Designing a minibinder against spermine/spermidine acetyltransferase

This site on spermine/spermidine acetyltransferase from Eubacteriales mixes acidic and basic side chains with greasy patches and exposed backbone. A binder must cover the greasy parts while replacing the water around any polar group it buries.

Target sequence: MKIRRAAGDELLELWGYENIHTASANAKFFCDNITRGNTEFWTLDYDGELIGELYAFYDLEDKDFADGKKTAYLCAFRVRTDFRGQGLGTKLICHVIEHIKDLGYQRISIGVDTTDMANIRLYERLGFTIKVKECTEDPCDRDENMQPRSCPCFWLLYKEV

Starting binder, 63 residues: MDEIERFAEENGFARLPAPLRGQIEELRKVRAQIAAGEATEEKLAEVRKLEAIIKRLMEWEPQ

This is the structural model for those sequences.
Amino acid sequence: MKIRRAAGDELLELWGYENIHTASANAKFFCDNITRGNTEFWTLDYDGELIGELYAFYDLEDKDFADGKKTAYLCAFRVRTDFRGQGLGTKLICHVIEHIKDLGYQRISIGVDTTDMANIRLYERLGFTIKVKECTEDPCDRDENMQPRSCPCFWLLYKEV
Amino acid sequence: MDEIERFAEENGFARLPAPLRGQIEELRKVRAQIAAGEATEEKLAEVRKLEAIIKRLMEWEPQ
């Protein structure tokens, strides 16, 4: 099993799209940012089968999330259910945190639903302990008009690195 | 209520991961077209394809 970066066409396959032209606005947003070098798609590769995903965004319109210089944003963090319970999610996010630190960033941001006590505790154990603000829009969740979609309330948290 | 819509209700549609939510929205659009009288073989095949994609995406858990 390998932690590696993946390409936009691997995102499209994973999210269930045949090509970029038929993909959702949100999938197009992610793929465009991967092509521009503003986004890294990190995966758990189990013998060619992708079983985990995590995205790092480096510069976003909301600079509290990612400002292109000091703060990078982690989002869309998922692991396949049949691979849970093995610490693979923790290995993936810890790998990406160290990568972002090695790039020279001083802070990493992440969003967590205010009602998701399990993930709040997980992120606290990982050092995401600074509540920056309460949000109802994620700049990395785009509607059909390519605008941030309204979402349930979440905390934007910082980890100092 | 079918399996997919029950899943969305039980988990809260707005809280679903964006890839899954997006595919369910597309399924709802195609189902609405069929209900409005566009029940072609092409549309019915698209529903089955979307259902398969969605069921696969439901096997992923946010962290």
């Amino acid at each position: 099993m390998k932690i590696r970066r993946a390409a936009g066409d691997e995102l499209l396959e994973l999210w269930g799209y045949e090509n970029i032209h038929t993909a959702s606005a949100n999938a197009k947003f992610f793929c465009d940012n991967i092509t521009r070098g503003n986004t890294e798609f990190w995966t758990l590769d189990y013998d060619g089968e992708l079983i985990g995903e995590l995205y790092a965004f480096y510069d976003l319109e909301d600079k509290d999330f990612a400002d292109g210089k000091k703060t990078a944003y982690l989002c869309a963090f998922r692991v396949r259910t049949d691979f849970r319970g093995q610490g693979l999610g923790t290995k993936l996010i810890c790998h990406v945190i160290e990568h972002i630190k090695d790039l020279g960033y001083q802070r990493i941001s992440i969003g967590v639903d205010t009602t998701d006590m399990a993930n709040i505790r997980l992120y606290e154990r990982l050092g995401f302990t600074i509540k920056v603000k309460e949000c109802t829009e994620d700049p990395c969740d785009r509607d059909e008009n390519m605008q941030p979609r309204s979402c349930p309330c979440f905390w934007l948290l910082y980890k100092e690195v | 209520m079918d399996e997919i819509e029950r899943f969305a209700e039980e988990n809260g549609f707005a809280r679903l991961p964006a890839p899954l939510r997006g595919q369910i929205e597309e399924l709802r659009k195609v189902r609405a077209q069929i209900a409005a009288g566009e029940a072609t073989e092409e549309k019915l095949a698209e529903v089955r394809k979307l259902e398969a994609i969605i069921k696969r995406l439901m096997e992923w858990e946010p962290q």

Every structure and outcome here is a computational prediction, with no laboratory measurement behind it. Each mutant carries substitutions in the binder and is compared with the reference, the leading design at that point, beginning with the starting binder.

1. Problem: Is R21A+Q23N+E25L+L57F a predicted upgrade? Solution: No, a large downgrade. In the reference, binder Arg21 and Glu25 form salt bridges with target Asp141 and Arg149, respectively. Binder Gln23 hydrogen bonds to the backbone of target Trp15 and Gly16, and binder Leu57 rests against that tryptophan. The mutant cannot be placed reliably. Removing both charges may contribute, but no single substitution can be blamed.

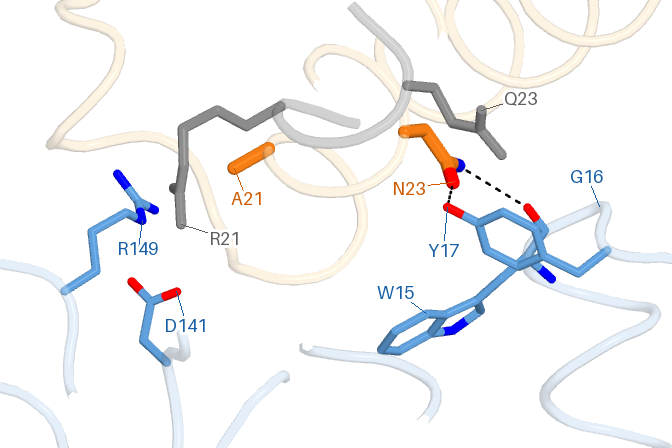
Q23N and R21A are shown with target Trp15, Gly16, Tyr17, Asp141 and Arg149, with old side chains gray, new ones orange and target residues blue. Here and below, any dashes link polar atoms that lie close in one sampled model; the description keeps to bonds found in a majority of the models.

2. Problem: In the computational model, does R15V+P19A+R56V+Q63D tighten or loosen the complex? Solution: It loosens it greatly, leaving no dependable arrangement. Valine can reproduce neither the salt bridge from binder Arg15 to target Asp113 nor the hydrogen bonds from binder Arg56 to the backbone of target Glu13 and Leu14. Binder Pro19, on target Trp15, and binder Gln63, beside target Phe77, change too, so the cause stays unresolved.

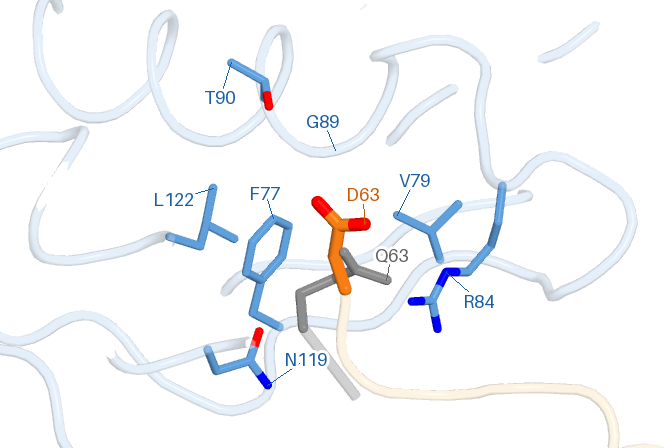
Q63D is shown with target Phe77, Val79, Arg84 and Asn119.

3. Problem: Could W60Q give the binder a tighter predicted hold? Solution: No, a far looser hold. Binder Trp60, on a short strand, fills a pocket lined by target Leu14, Leu50, Ile51, Gly52, Arg78, Val79 and Arg80. With glutamine there, the model finds no convincing complex. A small polar amide probably cannot replace a broad ring against this largely nonpolar lining.

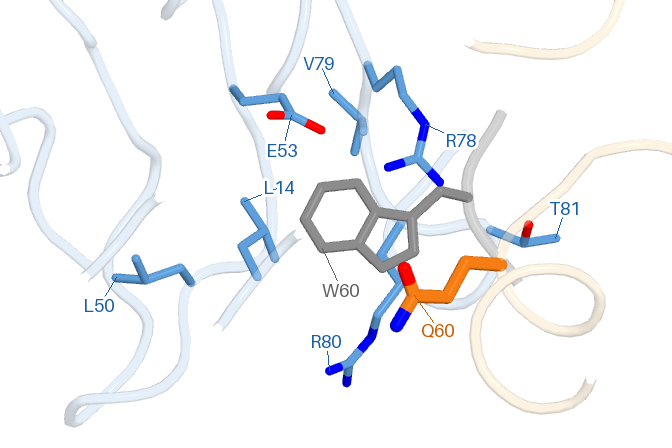
W60Q is shown with target Leu14, Leu50, Arg78, Val79 and Arg80.

4. Problem: In predicted binding, is A14E+E38D+E59R+W60T an improvement or a regression? Solution: A regression. Binder Glu14 gains a salt bridge to target Arg149 while binder Glu25 loses its own. Binder Asp38 makes no lasting contact, and binder Arg59 keeps the backbone bonds to target Thr81. Binder Thr60 reaches only target Arg78, so an underfilled pocket is a likely, though not isolated, cause.

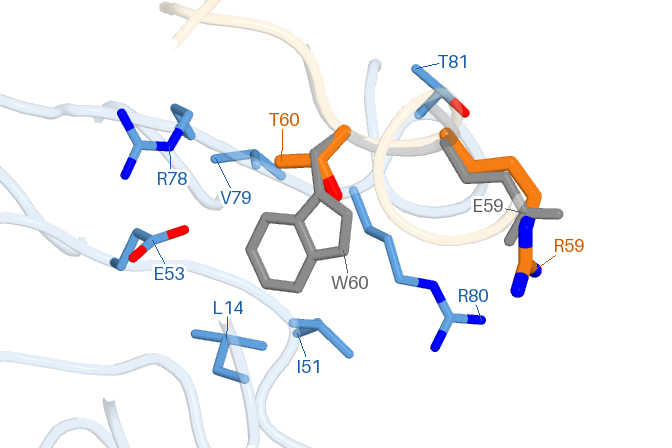
W60T and E59R are shown with target Leu14, Ile51, Arg78, Arg80 and Thr81.

5. Problem: Is A14G+E25K+L57Q+E59D an upgrade in the model? Solution: No, a steep downgrade, with no trustworthy placement. The binder loses the Ala14 methyl group beside target Pro152, turns Glu25 positive opposite target Arg149, and puts a polar group where Leu57 meets target Trp15. Binder Glu59, bonded through its backbone to target Thr81, also shortens. Any of these could contribute.

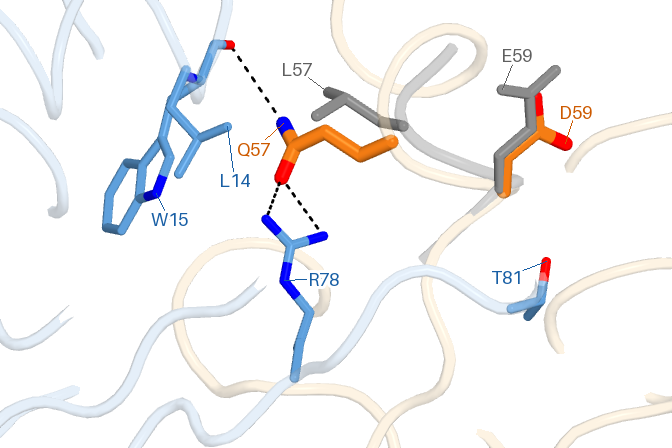
L57Q and E59D are shown with target Leu14, Trp15, Arg78 and Thr81.

6. Problem: Does A14F+R56Y+W60K+E61Y tighten or loosen the modelled complex? Solution: It loosens it sharply, and the binder's position becomes uncertain. The substitutions add bulk by target Pro152, replace the arginine that bonds to the target's backbone, and remove the acid that pairs binder Glu61 with target Arg84. Lysine also seems ill suited to a greasy pocket flanked by target Arg78 and Arg80, though these effects cannot be separated.

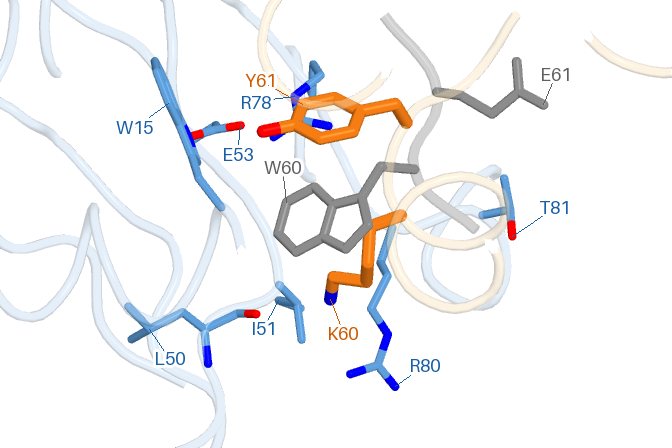
W60K and E61Y, with the mutant laid onto the earlier design's pose, are shown with target Trp15, Ile51, Arg78, Arg80 and Thr81.

7. Problem: Could P19A give a tighter hold in the prediction? Solution: Yes, a tighter hold, and this mutant becomes the reference. Binder Ala19, in the second helix, touches target Trp15 as proline does. Elsewhere, the backbone of binder Ala14 bonds to target Arg149, binder Ala18 meets target Asn26, and binder Glu25 loses its salt bridge. The helix may settle differently, but the local contact does not explain the gain.

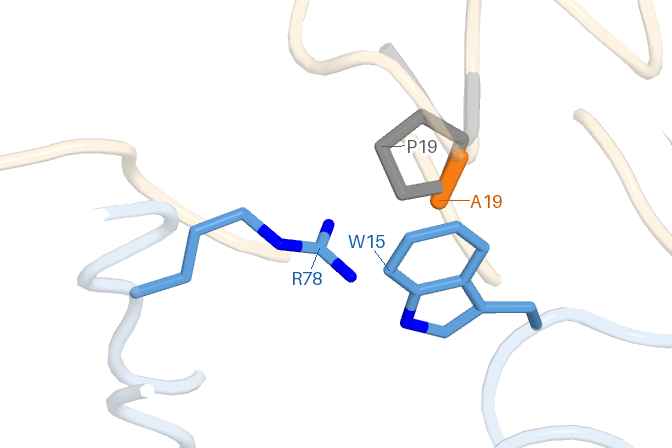
P19A is shown with target Trp15 and Arg78.

8. Problem: Is Q63P a predicted improvement or a regression? Solution: Neither; it performs on par, and the reference stays. Binder Gln63, the last residue, bonds through its backbone to target Phe77 and Tyr123. Proline, which lacks a backbone NH, gives up these bonds but lies against target Phe77 and Leu122. The backbones of binder Pro62 and Pro63 now bond to target Arg84, apparently an even trade.

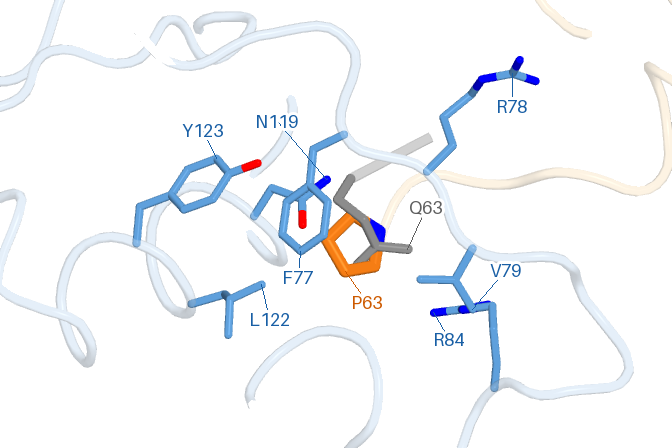
Q63P is shown with target Phe77, Arg84, Leu122 and Tyr123.

9. Problem: Is R15H an expected upgrade? Solution: No, a downgrade. In a binder loop, His15 keeps the contact with target Pro152, but the salt bridge to target Asp113 becomes an ordinary hydrogen bond. Histidine is shorter than arginine and mostly neutral, which suggests that this aspartate prefers a charged partner.

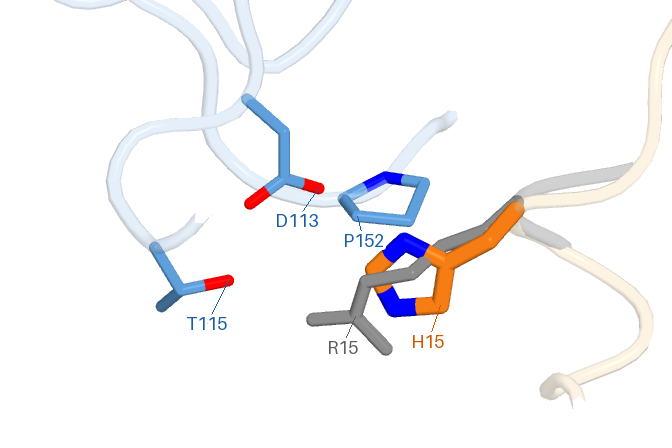
R15H is shown with target Asp113, Thr115 and Pro152.

10. Problem: In the model, does A14L+A18S+K49S+W60Y tighten or loosen the complex? Solution: Neither; it is about unchanged, and the substitutions are not kept. Binder Tyr60 retains much of the pocket contact and hydrogen bonds to the backbone of target Leu50. Binder Ser18 bonds to target Asn26, and binder Glu25 regains its salt bridge. Against that, binder Leu14 lacks the backbone bond to target Arg149, and binder Ser49 loses lysine's salt bridge to target Glu18. Gains and losses may cancel.

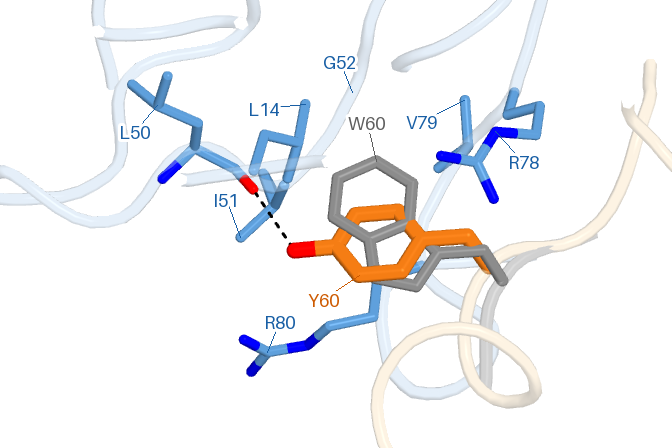
W60Y is shown with target Leu14, Leu50, Ile51, Arg78 and Arg80.

11. Problem: Could R21W give a tighter computed hold? Solution: No, a much looser hold. Binder Trp21 still lies against target Arg149, but arginine's salt bridge to target Asp141 is gone. New contacts elsewhere, including binder Ala18 with target Trp15, do not compensate. The charge pair seems to outweigh any repulsion between the two arginines, which also fits mutant 1.

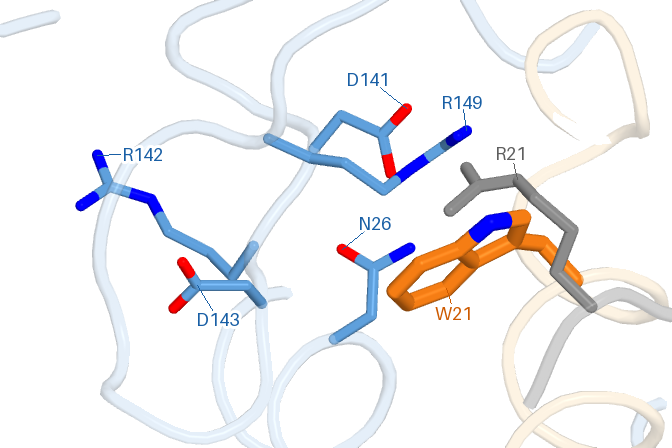
R21W is shown with target Asn26, Asp141 and Arg149.

12. Problem: In predicted binding, is W60F an improvement or a regression? Solution: An improvement, and it joins Ala19 in the new reference. Binder Phe60 no longer reaches target Leu50 or Gly52 but keeps target Leu14, Ile51, Arg78, Val79 and Arg80. The backbone of binder Leu57 gains a bond to target Arg78. A compact, wholly nonpolar ring may seat more comfortably while still filling the pocket.

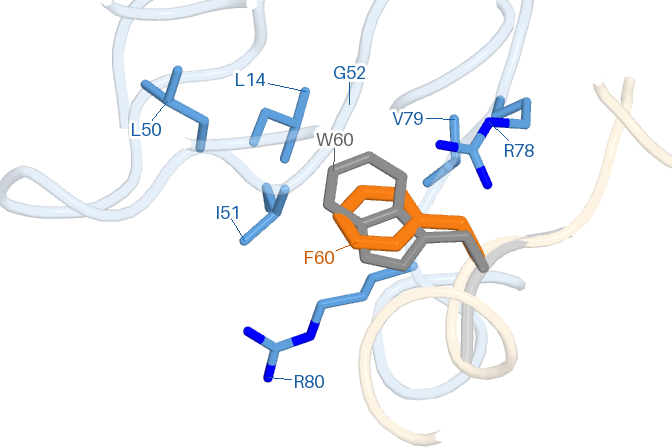
W60F is shown with target Leu14, Ile51, Arg78, Val79 and Arg80.

13. Problem: Is G22Y a predicted upgrade? Solution: No, a downgrade. Binder Gly22 only grazes target Tyr17 and Ser24. Tyrosine reaches target Ser24, Asn26 and Arg149, and hydrogen bonds to target Asp141 and the backbone of target Arg142. Binder Glu25 recovers its salt bridge, but binder Ala14 and Arg21 lose contacts with target Arg149, and binder Ala18 leaves target Asn26. In this orientation, the ring may disturb more than it adds.

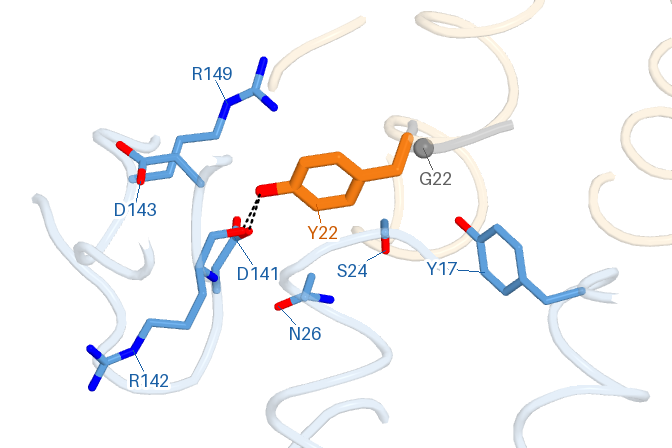
G22Y is shown with target Tyr17, Ser24, Asn26, Asp141 and Arg149.

14. Problem: Does A19P+G22Y+Q23H+E59R tighten or loosen the computed complex? Solution: It tightens it, and this mutant becomes the reference. Binder Pro19 returns to target Trp15. Binder Tyr22 now lies against target Tyr17 and Ser24, leaving the contacts with target Arg149 intact. Binder His23 keeps the bond to the backbone of target Trp15 but not Gly16. Binder Arg59 retains its backbone bonds to target Thr81, leans on target Arg80 despite their like charges, and gains a salt bridge to target Asp82. The credit belongs to the set, and Tyr22 appears to depend on its neighbors.

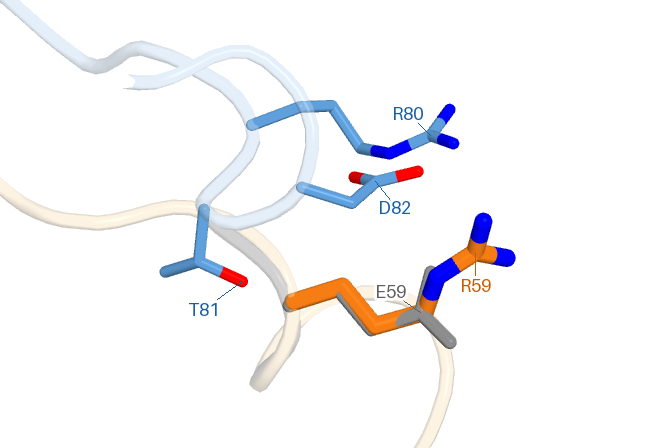
E59R is shown with target Arg80, Thr81 and Asp82.

15. Problem: Could K49I give a tighter hold in the model? Solution: No, a looser hold. Binder Lys49, in the third helix, pairs with target Glu18, whereas isoleucine finds no stable partner. Binder Tyr22 also shifts from target Tyr17 toward Asp141, and binder Ala14 and Arg21 lose contacts with target Arg149, as in mutant 13. The salt bridge probably helps, although mutant 10 shows that its loss can be tolerated alongside other substitutions.

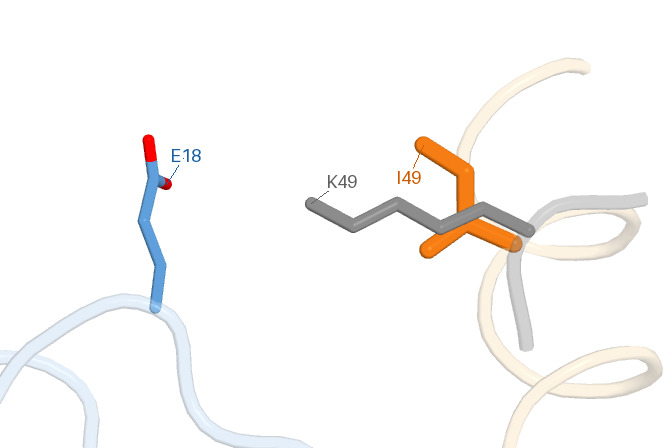
K49I is shown with target Glu18.

16. Problem: Is A14G+P19R+R59K+F60I a predicted improvement or a regression? Solution: A large regression. Binder Ile60 touches only target Arg80, binder Lys59 misses target Asp82, and binder Gly14 loses target Pro152. Binder Arg19 gains a salt bridge to target Glu53 but sits near the like charge of target Arg78. Losing the ring fits the earlier pattern, though it is not isolated here.

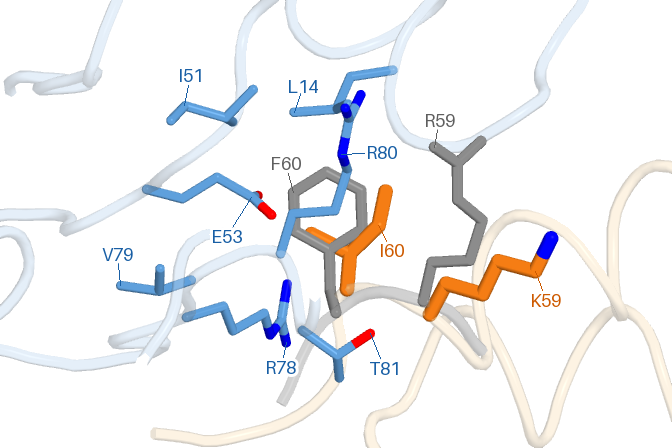
F60I and R59K are shown with target Leu14, Ile51, Arg78, Arg80 and Thr81.

The best design overall is mutant 14, predicted to bind far better than the starting binder. It carries G22Y+Q23H+E59R+W60F, with proline restored at position 19.

Final binder: MDEIERFAEENGFARLPAPLRYHIEELRKVRAQIAAGEATEEKLAEVRKLEAIIKRLMRFEPQ

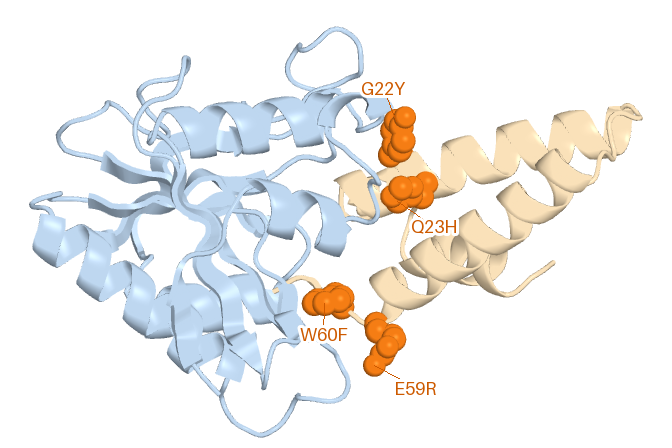
The final complex is shown with the target pale blue, the binder pale orange and the side chains that differ from the start as orange spheres.

The predictions favor an aromatic ring at binder position 60, in the pocket formed by target Leu14, Ile51 and Arg78 through Arg80. Phenylalanine does best, and tryptophan and tyrosine are workable. Every mutant lacking a ring there fares worse. Beside it, the binder's backbone at positions 59, 61 and 63 pairs with target Thr81, Val79 and Phe77, though the last pairing can be traded away.

They also favor matched charges: binder Arg21 with target Asp141, binder Arg15 with target Asp113, and binder Lys49 with target Glu18. Neutral replacements at these positions, made singly, all weaken predicted binding. Binder Arg56, Arg59 and Glu61 add polar contacts whose individual worth is less certain.

Around target Trp15, the favored designs keep alanine or proline at binder position 19 and leucine at 57. Tyrosine at binder position 22 is favored only in combination, lying against target Tyr17. Avoid adding bulk that displaces the binder's existing contacts with target Arg149, even when it brings new hydrogen bonds.